The target is a MobA-like NTP transferase domain-containing protein from Erythrobacteraceae.

Target sequence: MDRRLGVALLAAGSSKRFGKADKLAADYRGRMLAQYAALAIPVERFEKAWVVSSAPDHPCEPTWRDSGFSPLLNPDATYGMGTSVALAARAAIEASLDGLLIALADMPLVPRSHFEALIQSCEGPERLAVSALGKVRMPPAIFGSAHFSRLGDTAGDRGARELLGQGVIVECPAAWLKDIDTINDLSG

Starting nanobody, numbered sequentially along the chain: EVQLVESGGGLVQPGGSLRLSCTTSTSLSRFVAWGWYRQAPGKQRELVASISSTGSTIYADSMKGRFTISRDNARNTVFLEMNNLTTEDTAVYYCNAARVKRGYHPKDYWGQGTQVTVSS

Here is the predicted structure of the unmutated complex.
């Protein structure tokens, strides 16, 4: 038990471009979309595993609980993903964690090996590691504890975005970072 | 409208070589990454190789040392050199290209695929 790590699976995003249904409950390749990231994340590596949602009684909550994720409720989710990151960072401070991995529930094709590589690339409190697609830096990303205060105090995406630019790069192919945003995205 | 067209597939004996090409309908500079994936009958599509706009490459473990991805920006083409092929390499090979739209939303594009068959 060398480092006390947490993971926050961000699931409070809008399904506006998906129509009226919650996209995370939709079928993707024969399985509920919400299951993919939850199954791929190496939950046994984490002392705390949270799923960040916008309302109680999310239809996918039993699925996430079965995979070891506890809910964090974000009432401010409509103001953007940055509010969910801030909530997770504050929970990580309260739990005295050494690192926090941020993952997206609508990104179903990130393999376990990529999460492992991120963990291995973040070996201290001032370290962070980010997924990279060419020159673009994005989640999933892992932050050492020195960054938690900055993540927790920012109301928008700017603080997290600036930090992503500083991280150790863990490159990945584009197909791993596919996100499901519209109904048409379910066809691939 | 982005279109990707694969070519260079075919029948080859074990131990043989093939070069796949993927030509895009638009400049490669519009994308941040390119890749080759394959799908054998009854299997899921899997990564073969990827190359980024910075030139960095990723290969699936089973392809190491045998396959090489490269690109030619002037010709809007991405290549896959495949050497020392075995029957386990038999699959439809797909070209992929990706760009990032607003925020962190990768958008990828796929070709229709080219068949590679390795048999005696």
């Amino acid at each position: 038990m060398d480092r006390r790590l947490g993971v926050a699976l961000l699931a409070a995003g809008s399904s506006k471009r998906f129509g009226k249904a919650d996209k995370l409950a939709a079928d993707y390749r024969g399985r509920m979309l919400a299951q993919y990231a939850a199954l791929a994340i190496p939950v046994e590596r984490f002392e705390k595993a949270w799923v960040v949602s916008s309302a109680p009684d999310h239809p996918c909550e039993p699925t996430w609980r079965d995979s070891g994720f506890s809910p964090l409720l974000n009432p401010d989710a409509t103001y953007g993903m940055g509010t969910s990151v801030a909530l997770a960072a504050r929970a990580a401070i309260e739990a005295s964690l050494d690192g926090l991995l941020i993952a997206l529930a609508d990104m179903p094709l990130v393999p376990r090996s990529h999460f492992e590589a991120l963990i291995q690339s973040c070996e201290g409190p001032e370290r962070l590691a980010v997924s990279a697609l060419g020159k673009v830096r994005m989640p999933p990303a892992i932050f050492g504890s020195a960054h938690f205060s900055r993540l927790g105090d920012t109301a928008g995406d700017r603080g997290a975005r600036e930090l992503l630019g500083q991280g150790v790069i863990v490159e990945c192919p584009a197909a791993w970072l596919k996100d499901i945003d519209t109904i048409n995205d379910l066809s691939g | 409208e982005v279109q990707l067209v694969e070519s260079g597939g075919g029948l080859v004996q074990p131990g043989g070589s093939l070069r796949l090409s993927c030509t895009t309908s638009t400049s490669l500079s519009r994308f941040v990454a390119w890749g080759w994936y394959r799908q054998a009958p009854g299997k899921q599509r899997e990564l073969v190789a990827s190359i980024s706009s910075t030139g960095s490459t990723i290969y699936a473990d089973s392809m190491k040392g045998r396959f090489t991805i490269s690109r030619d920006n002037a010709r809007n083409t991405v290549f896959l050199e495949m050497n020392n092929l075995t029957t386990e390499d038999t699959a439809v090979y797909y070209c992929n290209a990706a760009r990032v739209k607003r925020g962190y939303h990768p958008k990828d594009y796929w070709g229709q695929g080219t068949q590679v068959t390795v048999s005696s």

Every structure and binding outcome here was predicted by computation, and none was measured.

The first mutant was S53K+Y104I. Binder S53, in CDR2, grazed target G134 and K135, while Y104, in CDR3, lay against target M81, M138, P139 and L164 and hydrogen-bonded to R161. The pair ranked far worse than the start, and no reliable complex emerged. Isoleucine probably could not replace the ring's broad contact, though lysine near target K135 may also have hurt.

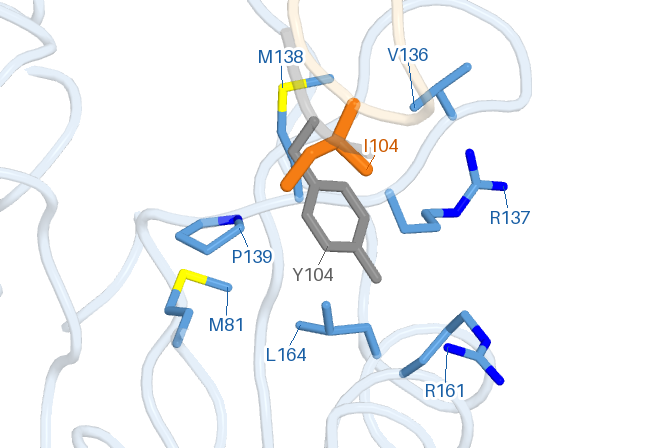
Y104I near target M81, M138, P139, R161 and L164, with the old side chain gray, the new one orange and target residues blue. Each close-up shows one of several predicted models, with close polar atoms joined by dashes; only those that persist from model to model count as bonds in the text.

T54L+I58P altered two CDR2 residues, T54 resting on target K135 and I58 on target E171 and C172. Predicted affinity decreased sharply, and the binder's placement became uncertain. Proline removes a backbone hydrogen-bond donor and may have distorted the strand, but its effect cannot be separated from leucine's.

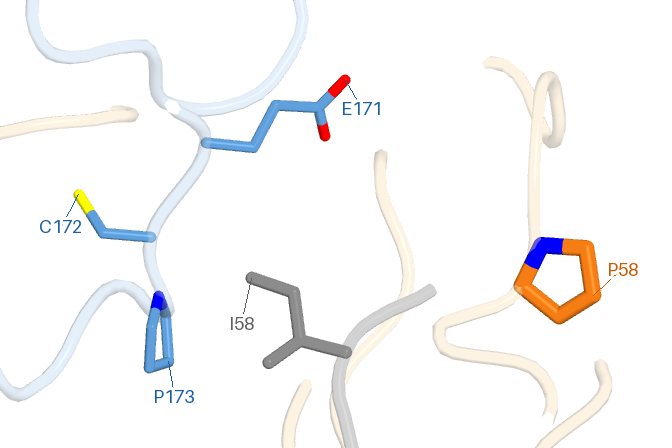
I58P laid onto the earlier pose, beside target E171, C172 and P173.

V100Y changed a CDR3 valine that sat against target L133 and V136. This single swap was predicted to be severely damaging, leaving no dependable pose. A rigid aromatic ring probably did not fit the space that valine occupied.

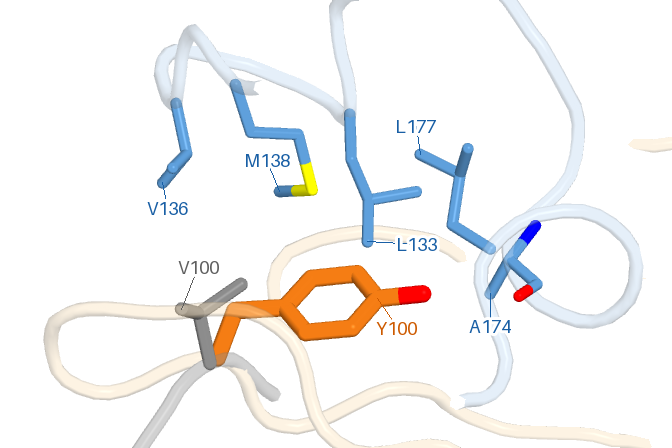
V100Y laid onto the earlier pose, near target L133, V136 and M138.

In V32L+A33V+S53N, both original CDR1 residues touched target L133, and S53 skimmed target G134 and K135. The mutant scored far below the start. With no trustworthy complex, the cause was unclear, although enlarging two neighbors together may have crowded target L133.

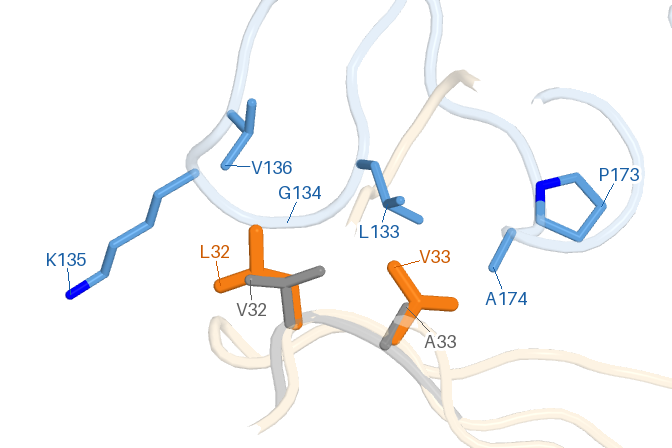
V32L+A33V laid onto the earlier pose, near target L133 and V136.

S56R+H105S replaced two hydrogen-bonding residues, S56 paired with target E171 and H105 with target D179. The ranking hardly moved, so the start remained the best design so far. R56 leaned on E171 without forming a salt bridge, and S105 kept the bond to D179, suggesting that a small hydroxyl could do histidine's job.

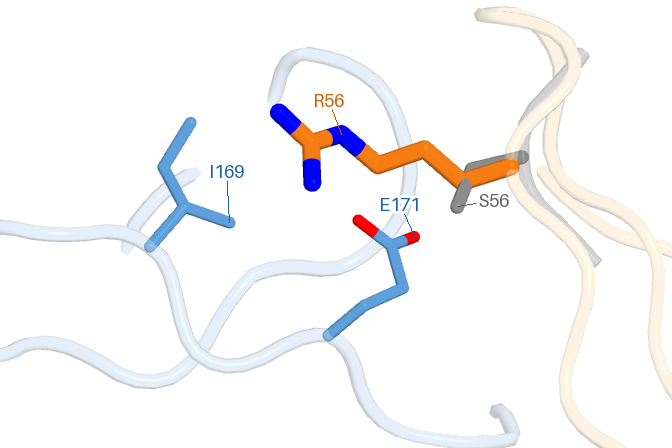
S56R beside target I169 and E171.

H105S+D108L combined the same serine swap, at the residue bonded to target D179, with a change to CDR3's D108, which only brushed target A175. Predicted affinity increased greatly, making this the best design so far. S105 held D179, L108 settled against target A174 and K178, and binder S52 gained a hydrogen bond to target E171. Because H105S had appeared in a neutral mutant, leucine was the likelier contributor, perhaps by covering nonpolar surface that suited aspartate poorly.

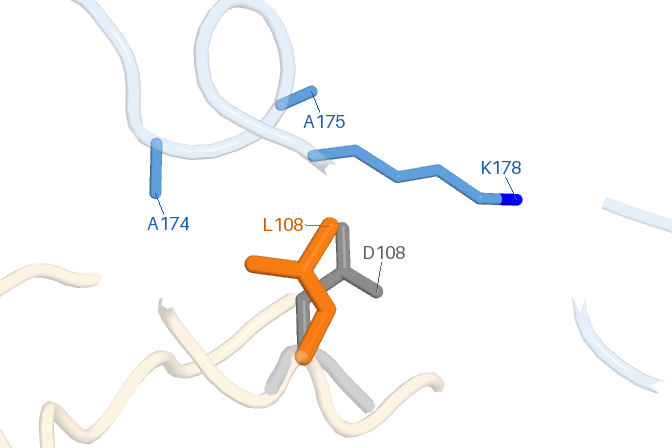
D108L beside target A174, A175 and K178.

On this new background, K101R changed a CDR3 lysine that had no lasting contact with the target. The swap was predicted to be tolerated, without benefit, and was not kept. Arginine found no partner either, and although binder L108 slipped off target K178, that apparently mattered little.

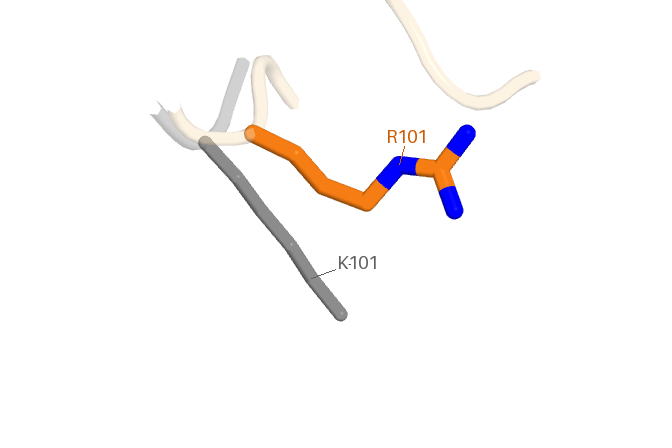
K101R, with no target residue close enough to be drawn.

S50L+S52T+S105Q enlarged three serines: S50 against target P173, S52 bonded to target E171, and S105 bonded to target D179. The result was far inferior by the score and could not be docked with any certainty. These close contacts may have depended on short side chains, but no single swap could be blamed.

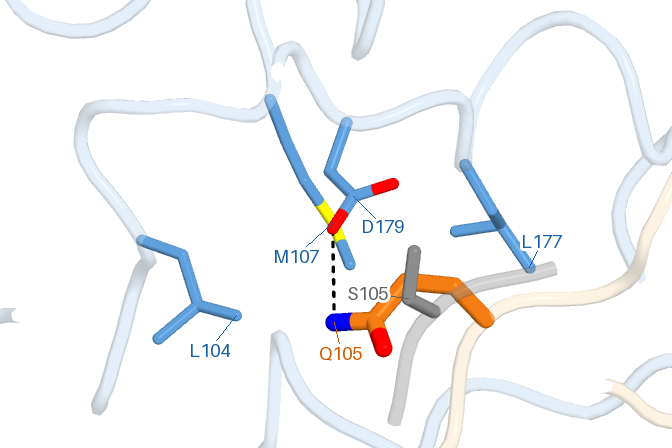
S105Q near target L104, M107, L177 and D179.

Next came S50H+Y104T+L108Y. Binder S50 touched target P173, Y104 spanned target M81, M138, P139, R161 and L164, and L108 met target A174 and K178. This mutant ranked much worse. H50 hydrogen-bonded to target E171, displacing or replacing the bonds from S52 and S56, and Y108 bonded to the target backbone at A174, L177 and K178. T104, however, lost hold of the target altogether. The new polar contacts probably could not repay the loss of the tyrosine's hydrophobic patch.

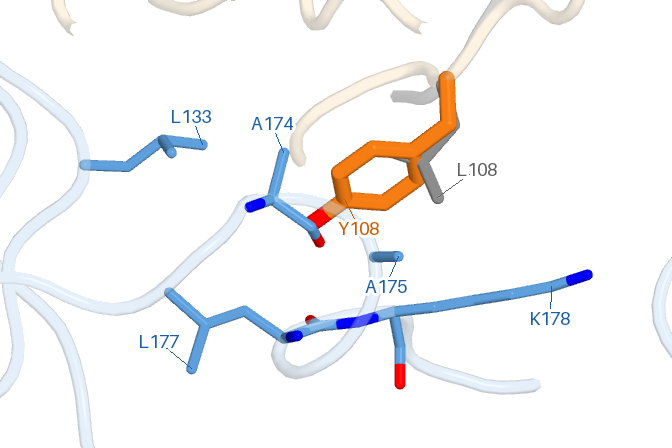
L108Y beside target A174, A175, L177 and K178.

V32Y+P106F placed rings where V32 had touched target L133 and V136, and CDR3's P106 target L133 and L177. Predicted affinity fell steeply. Y32 retained only V136, while F106 reached L133, V136 and M138 but left L177. Binder Y37 lost its hydrogen bond to the backbone of target A175, S52 its bond to E171, and V100 its contact with V136. The rings seem to have pushed their neighbors aside, which a new salt bridge from binder R102 to target D181 did not offset.

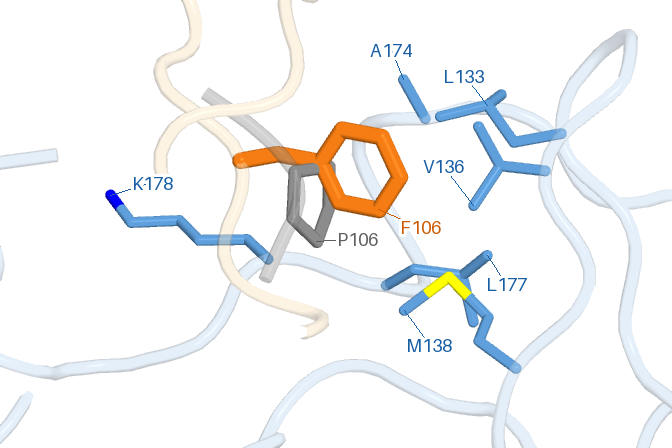
P106F among target L133, V136, M138 and L177.

S105L+L108F replaced the serine bonded to target D179 and the leucine lying on target A174 and K178. The pair was predicted to be highly damaging, and the model settled on no credible arrangement. Leucine cannot hydrogen-bond to a carboxylate, a plausible cause, though phenylalanine's bulk may have contributed.

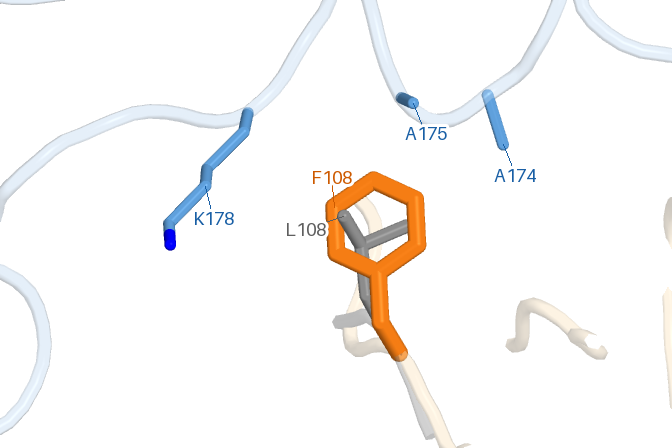
L108F beside target A174, A175 and K178.

S52L+S53N+T54V reworked CDR2, where S52 bonded to target E171, S53 grazed target G134 and K135, and T54 rested on those same residues. It scored plainly below the best design so far. N53 gained a hydrogen bond to the K135 backbone and V54 kept threonine's contacts, but L52 merely touched G134 and E171. Exchanging hydroxyls for hydrocarbon beside the glutamate was probably unfavorable.

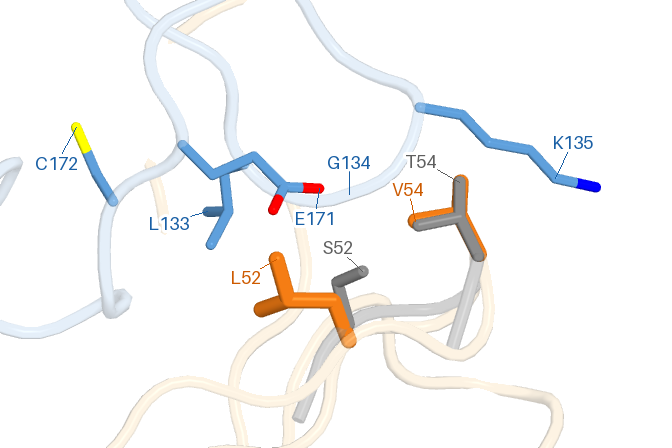
S52L+T54V near target G134, K135 and E171.

V32L then came alone, lengthening the valine that touched target L133 and V136. Predicted affinity was essentially unchanged, and the swap was not retained. Leucine kept both contacts, so the earlier loss with V32L+A33V+S53N more likely arose from the other swaps or their combination.

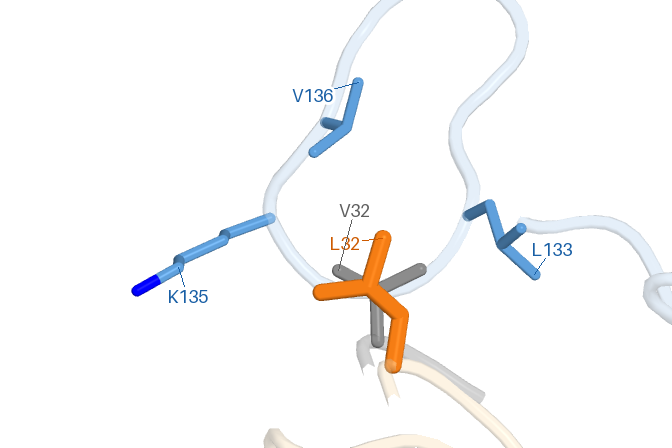
V32L beside target L133, K135 and V136.

A33R+V100K introduced positive charges at A33, which now only brushed target A174, and V100, which met target V136 and M138. The mutant ranked about level and was set aside. R33 formed a salt bridge with target E171, bonded to the C172 backbone and touched L133 and P173. Meanwhile, K100 kept only V136, and binder Y104 lost target M138. Gains and losses may have canceled, and flexible lysine evidently fitted where tyrosine had not.

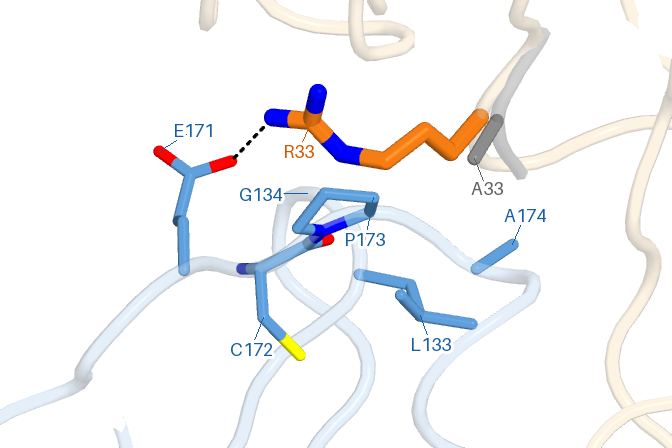
A33R near target L133, E171, C172 and P173.

A33T made a smaller change to the same alanine at the edge of target A174. It was predicted to be advantageous and joined H105S+D108L in the best design so far. T33 sat against target L133, as did binder V100, and T54 took over from S56 in bonding to target E171. Better filling around L133 is a reasonable explanation, although the Y37 bond to target A175 and the L108 contact with target K178 were lost.

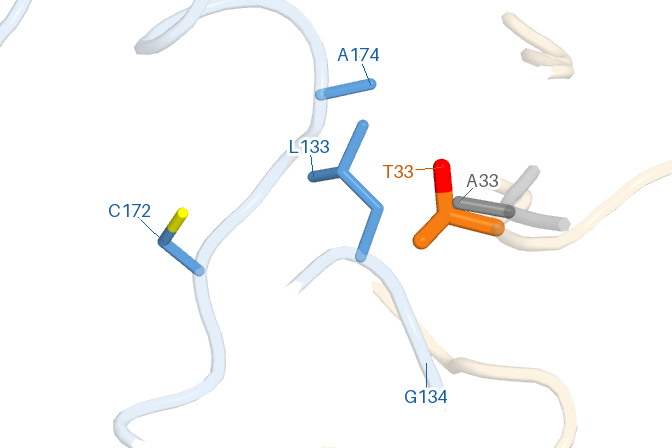
A33T near target L133, G134, C172 and A174.

K101R returned on this background, where the lysine still had no persistent partner. It scored about the same and was again left out. Arginine made only glancing contact with target D179, presumably too little to matter.

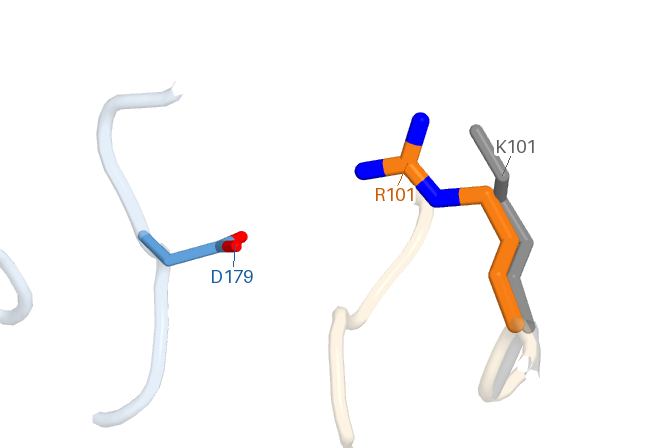
K101R near target D179.

N96F+V100W+Y104V changed three CDR3 residues. N96 stood clear of the target, V100 touched target L133, V136 and M138, and Y104 covered target M138, P139 and L164. The mutant ranked far worse, with no convincing binding mode. The swaps were not separated, but a large ring at 100 and a smaller residue at 104 both echoed earlier losses.

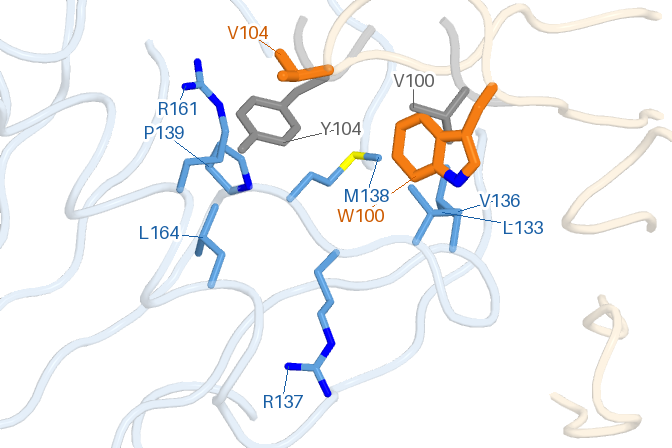
V100W+Y104V laid onto the earlier pose, near target L133, V136, M138, P139 and L164.

In S53D+G103P+P106L, the original S53 skimmed target G134 and K135, CDR3's G103 had no stable contact, and P106 touched target L133 and L177. The mutant was superior by the score and was kept. D53 lay against K135 and hydrogen-bonded to its backbone, although binder S52 and T54 lost their bonds to target E171 as S56 regained its own. L106 reached target L133, M138, A174, L177 and K178, and its backbone bonded to K178 and D179. Replacing proline frees a backbone NH, which may have helped, while P103 remained off the target and perhaps stiffened the loop. No swap could be credited individually.

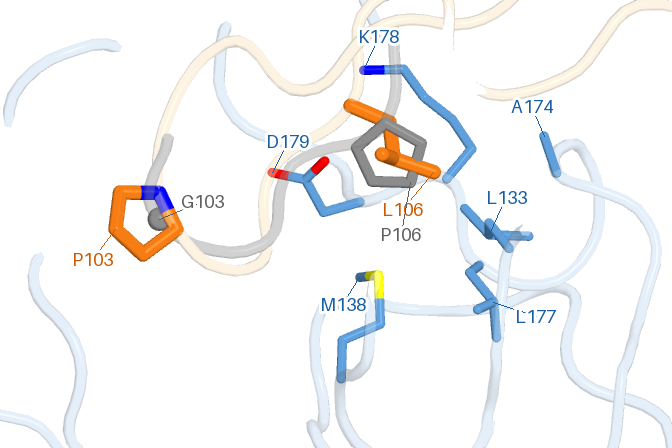
G103P+P106L near target L133, M138, A174, L177, K178 and D179.

The best design overall carried A33T+S53D+G103P+H105S+P106L+D108L. It ranked far better than the start, with a confidently predicted interface.

Final sequence: EVQLVESGGGLVQPGGSLRLSCTTSTSLSRFVTWGWYRQAPGKQRELVASISDTGSTIYADSMKGRFTISRDNARNTVFLEMNNLTTEDTAVYYCNAARVKRPYSLKLYWGQGTQVTVSS

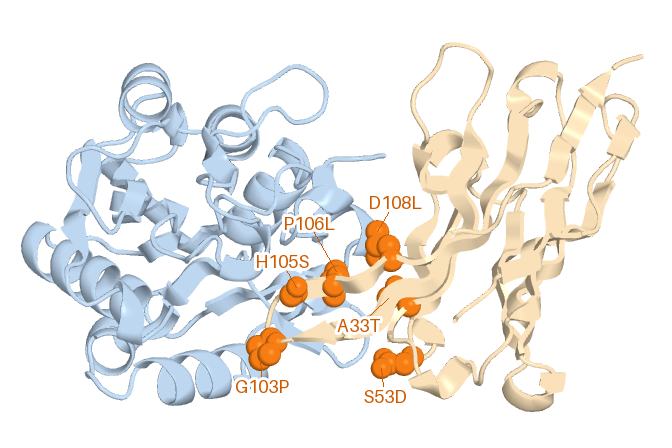
The final complex, with the target pale blue, the binder pale orange and side chains that differ from the start as orange spheres.

The predictions favor a binder that covers target L133, V136, M138 and the stretch from A174 to K178 with modestly sized side chains: valine or leucine at 32, threonine at 33, valine at 100, and leucines at 106 and 108. They favor keeping Y104 against target M81, M138, P139 and L164, since every mutant that shrank it fared far worse, though always alongside other swaps. Framework Y37 and L47, with I58, complete the contact along target E171 to A175.

Around this core, the predictions favor short polar residues: a hydrogen-bonding partner at 105 for target D179, CDR2 hydroxyls near target E171, and aspartate at 53 beside target K135. They argue against an aromatic ring at 100 and, less directly, against rings at 32, 106 or 108, bulk at 50, proline at 58, and hydrophobic replacements at 52, 54 or 105. Added arginines brought no predicted gain, and new polar bonds did not rescue mutants that disturbed the hydrophobic core of the interface.